Researcher: The target is RelE, an addiction module toxin from Paenibacillus. Its sequence is: MFKVIVYEDDQGYSPFEKFYNELDEKARTDKSARGLIKKLNYCIGILSEGGTRAGEKFTKHIQGKLWELRPDDHRVFFFLWNGNHIVLLHSFRKETKKTPKAEIEKAQRELEDWVSRHGH

The starting binder is a nanobody with this sequence: QVQLVESGGGLVQAGGSLRLSCAASGSKLLIIIMGWYRQAPGKQRELVAAITRSGSTDYADSVKGRFTISRGNAKNTVYLQMNSLSVEDTAVYYCAARDISSASYGLDEDSFGYWGQGTQVTVSS

Co-folded model of the target and the binder:
Amino acid sequence: MFKVIVYEDDQGYSPFEKFYNELDEKARTDKSARGLIKKLNYCIGILSEGGTRAGEKFTKHIQGKLWELRPDDHRVFFFLWNGNHIVLLHSFRKETKKTPKAEIEKAQRELEDWVSRHGH
Amino acid sequence: QVQLVESGGGLVQAGGSLRLSCAASGSKLLIIIMGWYRQAPGKQRELVAAITRSGSTDYADSVKGRFTISRGNAKNTVYLQMNSLSVEDTAVYYCAARDISSASYGLDEDSFGYWGQGTQVTVSS
């Protein structure tokens, strides 16, 4: 079992938490948003149980310690931390086949920021 | 480790009001639902009210119109305002929370991974 936590910058802001809150609000009236939040919760539950060994259906290695979780047409960047933690970084909606370089660079900076303040 | 700390319970006359509070602390976990359960003597524990991060609420039919759940300004803090209390509301009230890694759906008792110690509410006639 992995403990799932969210990245926060040095001011306490979490991009993933903001995304989740916005999605949860939309799900009150939007069937598509309700479907996505259910799939996201399911995928995070699978990730919590198996980590990166959950299989390529759910996760994909990006670079170094950086991975992505794959709920529907969204991607959530994450990395394994402190032996038994999963740190969720941010999410984006995939509009192309390849993960955009800018999103990878952003996630890498988030990972490095977390590690610089919390250790490995 | 998430710790849930309840307060506000006590003894109150029928028709009166109480306000319960609960704060979850000690974690960077994303808590996605917080709520209140209650257990009267000899009865099963039952959902009273729940609230999502965005403020969506759900209530047991028996408390609709009398109880209000709300989030506090501090993250992971909730309140239960209980008005028009009757002796049937006498129970131990438990704060409960579900984080994002839970695989459960809905508001089943099993979907809440974190529980407070409970606070007694006693309504006298």

Where do the two meet?

Modeller: The target offers a helical face, including Phe16, Glu17, Tyr20, Asp24 and Ile44, beside a strand running from Lys3 to Val6. The nanobody's CDR1 loop lies along that strand and reaches Tyr20, CDR2 meets the polar residues around Asp24, and CDR3 touches both strand and helices. Numbering is sequential along each chain and follows no antibody scheme. Every structure here is computed, and every gain, loss or unchanged result is an estimate rather than a measurement.

Researcher: What does Ile32Phe do in CDR1?

Modeller: This candidate is predicted to bind far worse than the starting design. Binder Ile32 rests against target Tyr20. Phenylalanine is also hydrophobic, but its ring may be too bulky for that space. With no reliable pose for the candidate, that remains an inference.

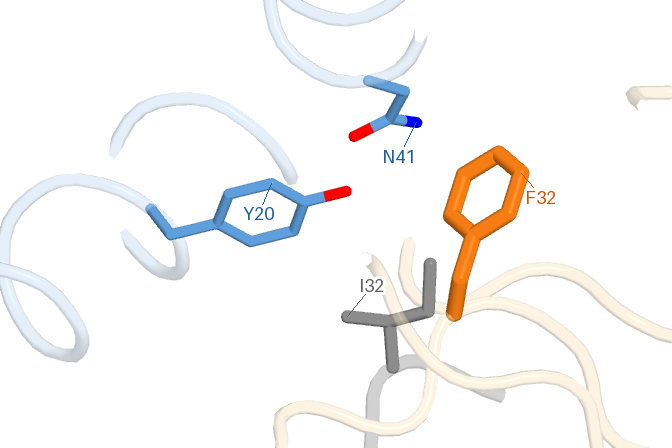
Ile32Phe beside target Tyr20 and Asn41, with the old side chain gray, the new one orange and target residues blue. These views use one predicted model apiece and draw its polar contacts as dashes; the text goes by what most predictions agree on, which may be fewer bonds.

Researcher: And Ser101Glu, in CDR3?

Modeller: Predicted affinity decreases sharply. The binder's small serine sits against target Val4, and the glutamate version cannot be placed with confidence. A longer, charged side chain probably fits poorly beside a nonpolar group that cannot compensate for its lost water.

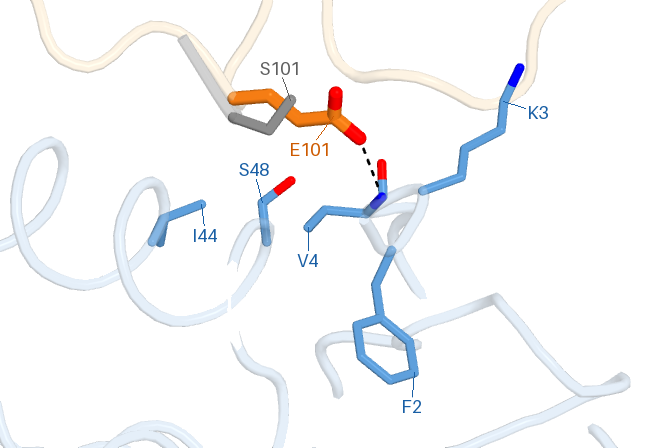
Ser101Glu with target Phe2, Lys3, Val4, Ile44 and Ser48.

Researcher: What about Ser101Phe at the same position?

Modeller: It is also predicted to bind much worse, again without a dependable pose. Phenylalanine should suit target Val4 chemically, so size looks like the problem it shares with glutamate. The starting design remains the current lead.

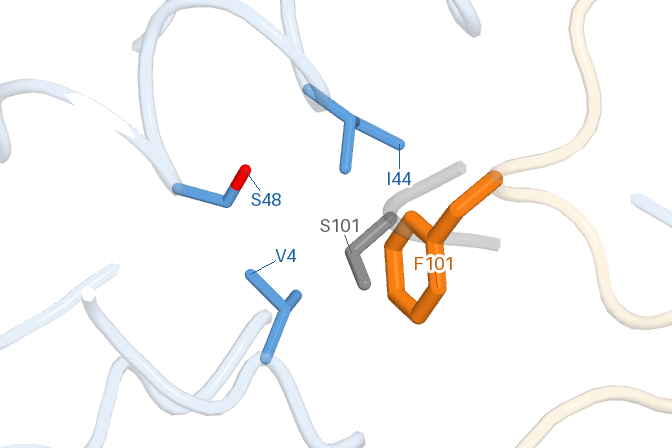
Ser101Phe with target Val4, Ile44 and Ser48.

Researcher: How does Lys28Trp in CDR1 fare?

Modeller: Predicted affinity increases greatly. Binder Lys28 lies against target Ile5 and Trp114, forms a salt bridge with Glu8, and shares a backbone hydrogen bond with Val6. Tryptophan gives up the salt bridge but still touches Glu8, keeps the other contacts, and reaches target Trp81 and His118. Its broad ring probably covers this largely aromatic patch more fully than a flexible lysine can.

Elsewhere, binder Ser54 gains a backbone hydrogen bond to target Arg28, while binder Ile100 loses touch with target Phe16. This candidate becomes the current lead.

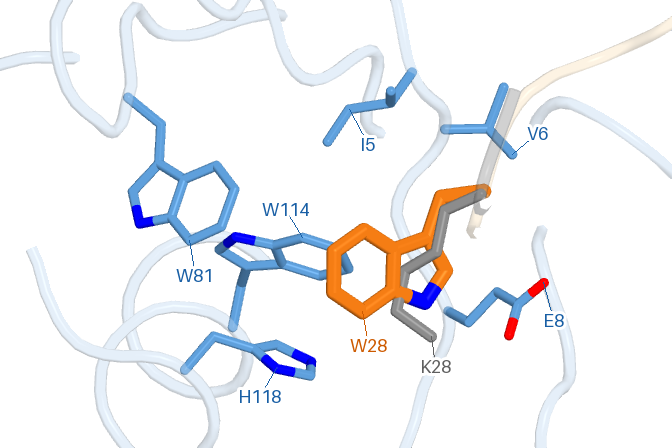
Lys28Trp among target Ile5, Val6, Glu8, Trp81, Trp114 and His118.

Researcher: What happens with Ile100Val + Ala103Phe, both in CDR3?

Modeller: Predicted affinity is about the same as the current lead's. Valine preserves isoleucine's contacts with target Tyr20 and Ile44. Binder Ala103 only grazes target Asn41 and Gly45, whereas phenylalanine spreads over Tyr42, Gly45, Ile46 and Glu49. The wider footprint brings no net gain, though the replacements could be offsetting each other. Neither is kept.

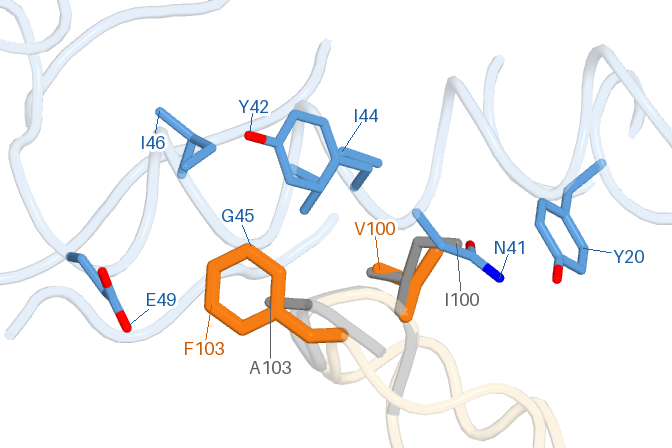
Ile100Val + Ala103Phe with target Tyr20, Tyr42, Ile44, Gly45, Ile46 and Glu49.

Researcher: And Trp28Asp in CDR1?

Modeller: That is predicted to bind far worse. The tryptophan's packing disappears, along with the backbone hydrogen bond to target Val6. Aspartate also puts a negative charge near target Glu8, so repulsion probably compounds the loss of the ring. Binder Trp28 stays.

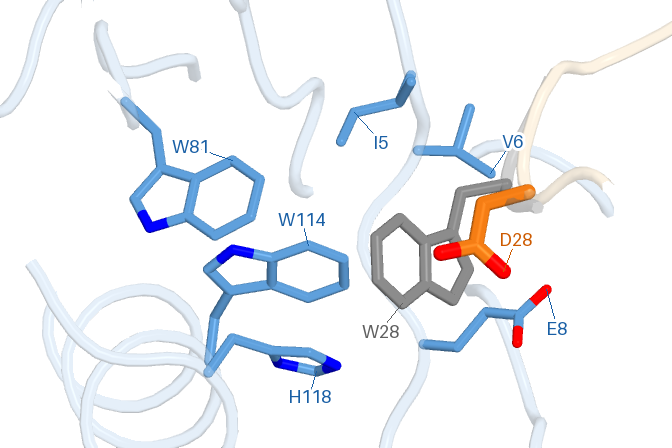
Trp28Asp with target Ile5, Val6, Glu8, Trp81, Trp114 and His118.

Researcher: What about Gly55Glu + Ile100His, across CDR2 and CDR3?

Modeller: There is a large decrease in predicted affinity, and no trustworthy pose emerges. In the current lead, binder Gly55 just brushes target Arg28, while binder Ile100 nestles against target Tyr20 and Ile44. A polar histidine may suit that hydrophobic spot poorly, or losing glycine may strain CDR2. The pair cannot separate these possibilities.

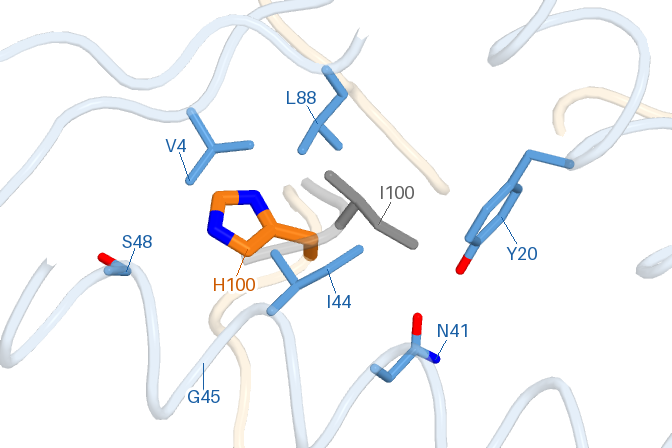
Ile100His with target Val4, Tyr20, Asn41, Ile44 and Leu88.

Researcher: How about Ile100Arg + Tyr105Arg in CDR3?

Modeller: This pair is predicted to bind much worse. It replaces the isoleucine facing target Tyr20 and Ile44, and the tyrosine lying on target Ile37 and Lys38. The arginines would plausibly bring positive charge to nonpolar surfaces and close to a lysine, but the modelled complex is too uncertain to show where they go.

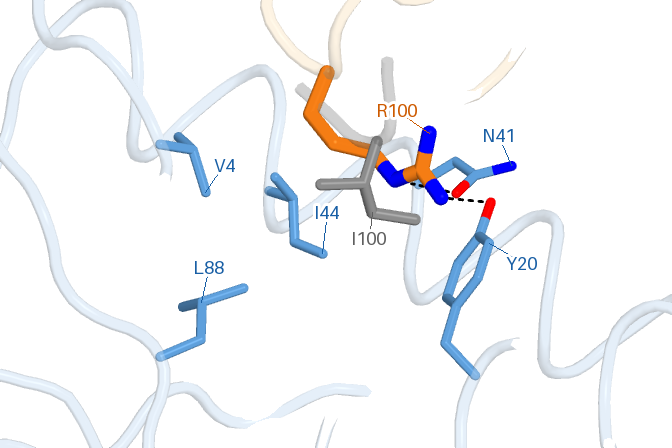
Ile100Arg with target Val4, Tyr20, Asn41, Ile44 and Leu88.

Researcher: What does Asp99Arg do in that loop?

Modeller: Predicted affinity decreases steeply. Binder Asp99 makes only glancing contact with target Val4, and arginine finds no consistent partner. Binder Tyr105 gains a hydrogen bond to target Asp24 and leaves Lys38. These contacts do not explain so large a loss, though the aspartate might help shape the loop.

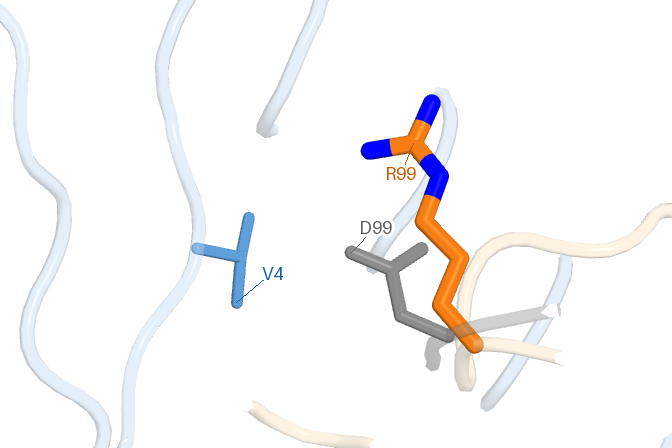
Asp99Arg near target Val4.

Researcher: And Leu29Ile, in CDR1?

Modeller: It is predicted to bind better, and joins Trp28 in the current lead. Leucine lightly touches target Lys3, Val4 and Ile5, and isoleucine is similarly peripheral beside Val4 and Ile5, so the contacts offer no clear reason. Isoleucine branches close to the backbone and tends to favor extended conformations, which might steady CDR1 along the target strand.

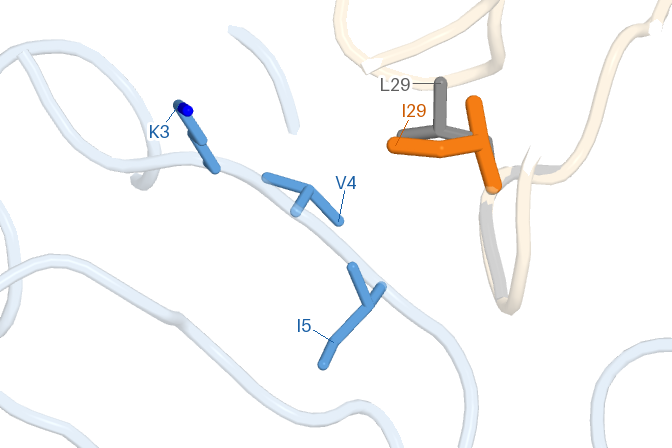
Leu29Ile beside target Lys3, Val4 and Ile5.

Researcher: What comes of Leu30Tyr + Ser102Gln, in CDR1 and CDR3?

Modeller: The candidate is predicted to bind far worse. Binder Leu30 fits against target Val6, Phe16, Glu17 and Tyr20, and tyrosine retains only Val6 and Glu17. Binder position 102 skims target Asn41 either way. Nearby, binder Trp28 loses its backbone bond to target Val6 and its contact with Glu8, and binder Arg53 leaves target Tyr20.

New contacts from binder Ser54, Ser56 and Ile100 do not compensate. The larger tyrosine may displace CDR1, although its effect is not isolated.

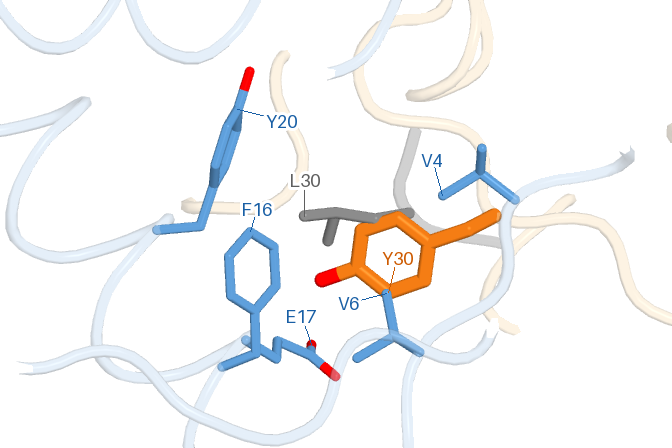
Leu30Tyr with target Val4, Val6, Phe16, Glu17 and Tyr20.

Researcher: What about Trp28Asp + Arg53Ser, in CDR1 and CDR2?

Modeller: Predicted affinity decreases greatly. This time aspartate keeps the contact with target Ile5 and the backbone bond to Val6, but loses the packing against Glu8, Trp81, Trp114 and His118. Serine preserves arginine's hydrogen bond to target Asn21 while dropping the Glu17 salt bridge and the Tyr20 contact. The surviving hydrogen bonds appear insufficient without the larger side chains.

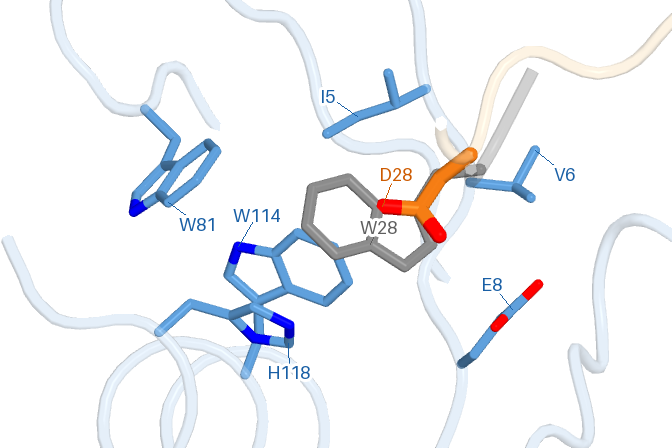
Trp28Asp amid target Ile5, Val6, Glu8, Trp81, Trp114 and His118.

Researcher: And Arg53Ser + Ser54Leu, both in CDR2?

Modeller: These are predicted to bind much worse than the current lead. Binder Ser53 touches and hydrogen bonds to target Tyr20, but the links to Glu17 and Asn21 are gone. Binder Ser54 hydrogen bonds to target Asp24 and Arg28; leucine keeps only the backbone bond to Asp24 and leans on Ile37. Binder Ser101 also loses target Val4. This charged stretch of helix probably prefers polar partners, though either replacement could dominate the loss.

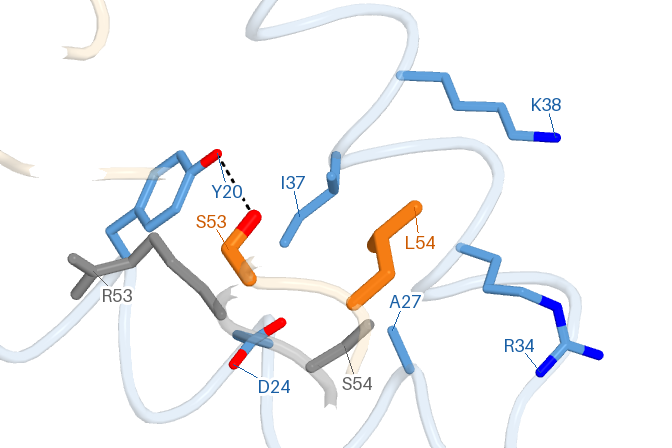
Arg53Ser + Ser54Leu, with the old binder laid onto the new pose, near target Tyr20, Asp24 and Ile37.

Researcher: What does Ser104Asn do in CDR3?

Modeller: Predicted affinity is essentially unchanged. Neither side chain makes lasting contact with the target, which probably explains why this polar exchange is tolerated. The current lead keeps serine.

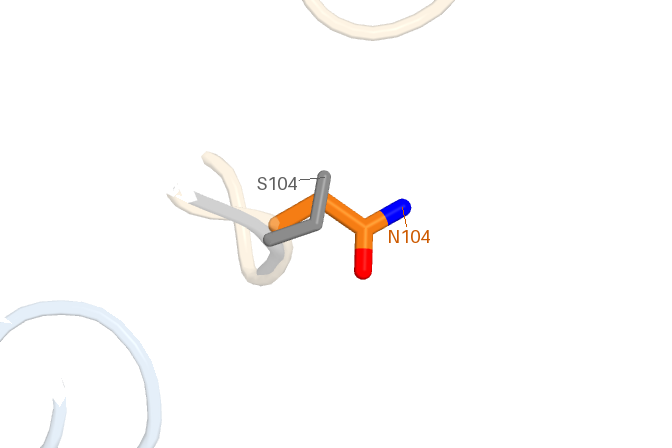
Ser104Asn, with no target residue close enough to draw.

Researcher: How does Ser101Asn compare?

Modeller: It is predicted to bind worse, so serine stays. Asparagine maintains the contact with target Val4 and even adds a hydrogen bond to Ser48. That bond may not repay the cost of fitting a larger polar group. Together with the heavier losses for glutamate and phenylalanine, this suggests there is little room here.

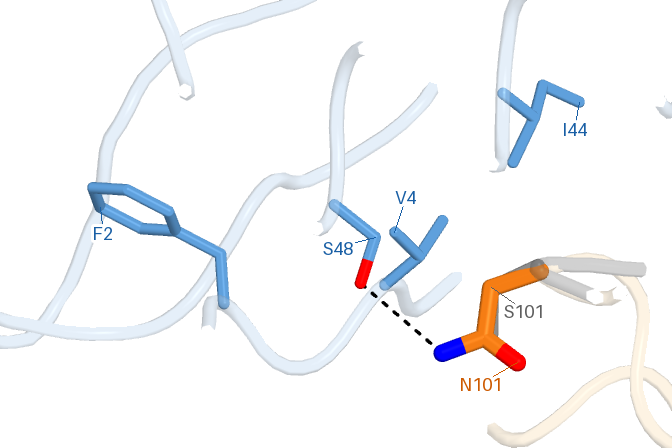
Ser101Asn with target Phe2, Val4, Ile44 and Ser48.

Researcher: What about Thr52Arg + Ala103Gly, in CDR2 and CDR3?

Modeller: Predicted affinity increases, and both replacements are carried forward. Before and after, binder position 52 only grazes target Asp24, and position 103 brushes target Asn41, Tyr42 and Gly45. Target Asp24 gains a hydrogen bond from binder Tyr105 and loses one from the side chain of binder Ser54. The loops may settle differently, but the contacts give no clear explanation, and neither replacement can take the credit alone.

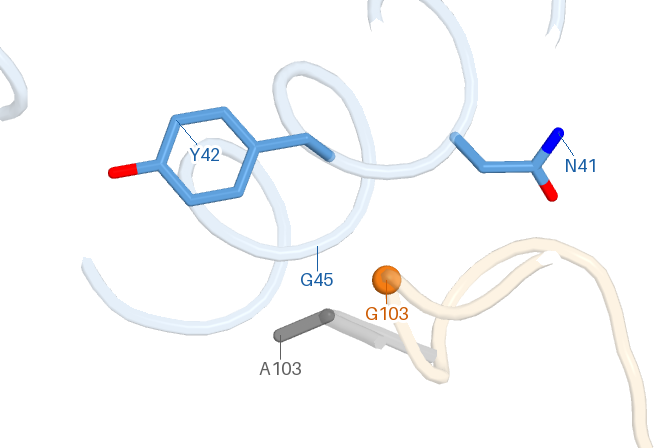
Ala103Gly beside target Asn41, Tyr42 and Gly45.

Researcher: Which candidate ranks highest overall?

Modeller: The one carrying Lys28Trp + Leu29Ile + Thr52Arg + Ala103Gly. It is predicted to bind far better than the starting design, and its interface is modelled with confidence. Its sequence is: QVQLVESGGGLVQAGGSLRLSCAASGSWILIIIMGWYRQAPGKQRELVAAIRRSGSTDYADSVKGRFTISRGNAKNTVYLQMNSLSVEDTAVYYCAARDISSGSYGLDEDSFGYWGQGTQVTVSS

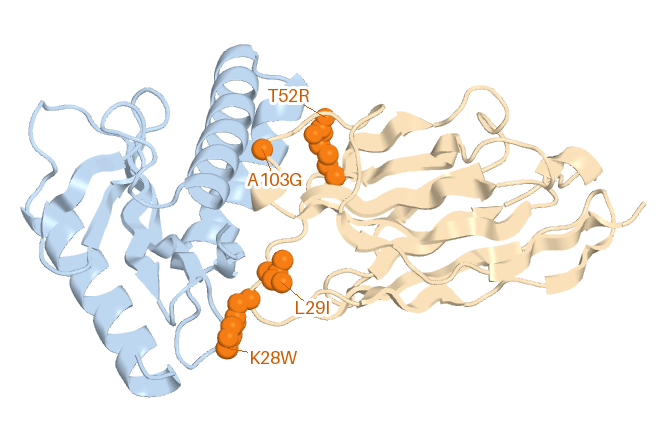
The whole final complex, with the target pale blue, the binder pale orange and side chains that differ from the start as orange spheres.

Researcher: So what does this target want from a binder?

Modeller: The predictions favor a large aromatic side chain at binder position 28, covering target Ile5, Trp81, Trp114 and His118 while its backbone pairs with Val6. Isoleucine is preferred to leucine next door at 29. Around target Tyr20, they favor medium-sized aliphatic residues, such as binder Leu30, Ile32 and Ile100, with a small serine at 101 against target Val4.

The favored designs meet the polar part of the site with binder Arg53, reaching target Glu17 and Asn21, and with binder Ser54 and Tyr105, bonding to target Asp24. Evidence for these three, and for positions 30 and 100, comes from paired replacements. Binder Arg52 and Gly103 are likewise favored as a pair.

The predictions argue against aspartate at binder position 28, extra bulk at 32 or 101, and arginine at 99 despite its slight contact. More tentatively, they disfavor tyrosine at 30 and polar or charged side chains at 100. An added contact or hydrogen bond does not by itself mean higher predicted affinity.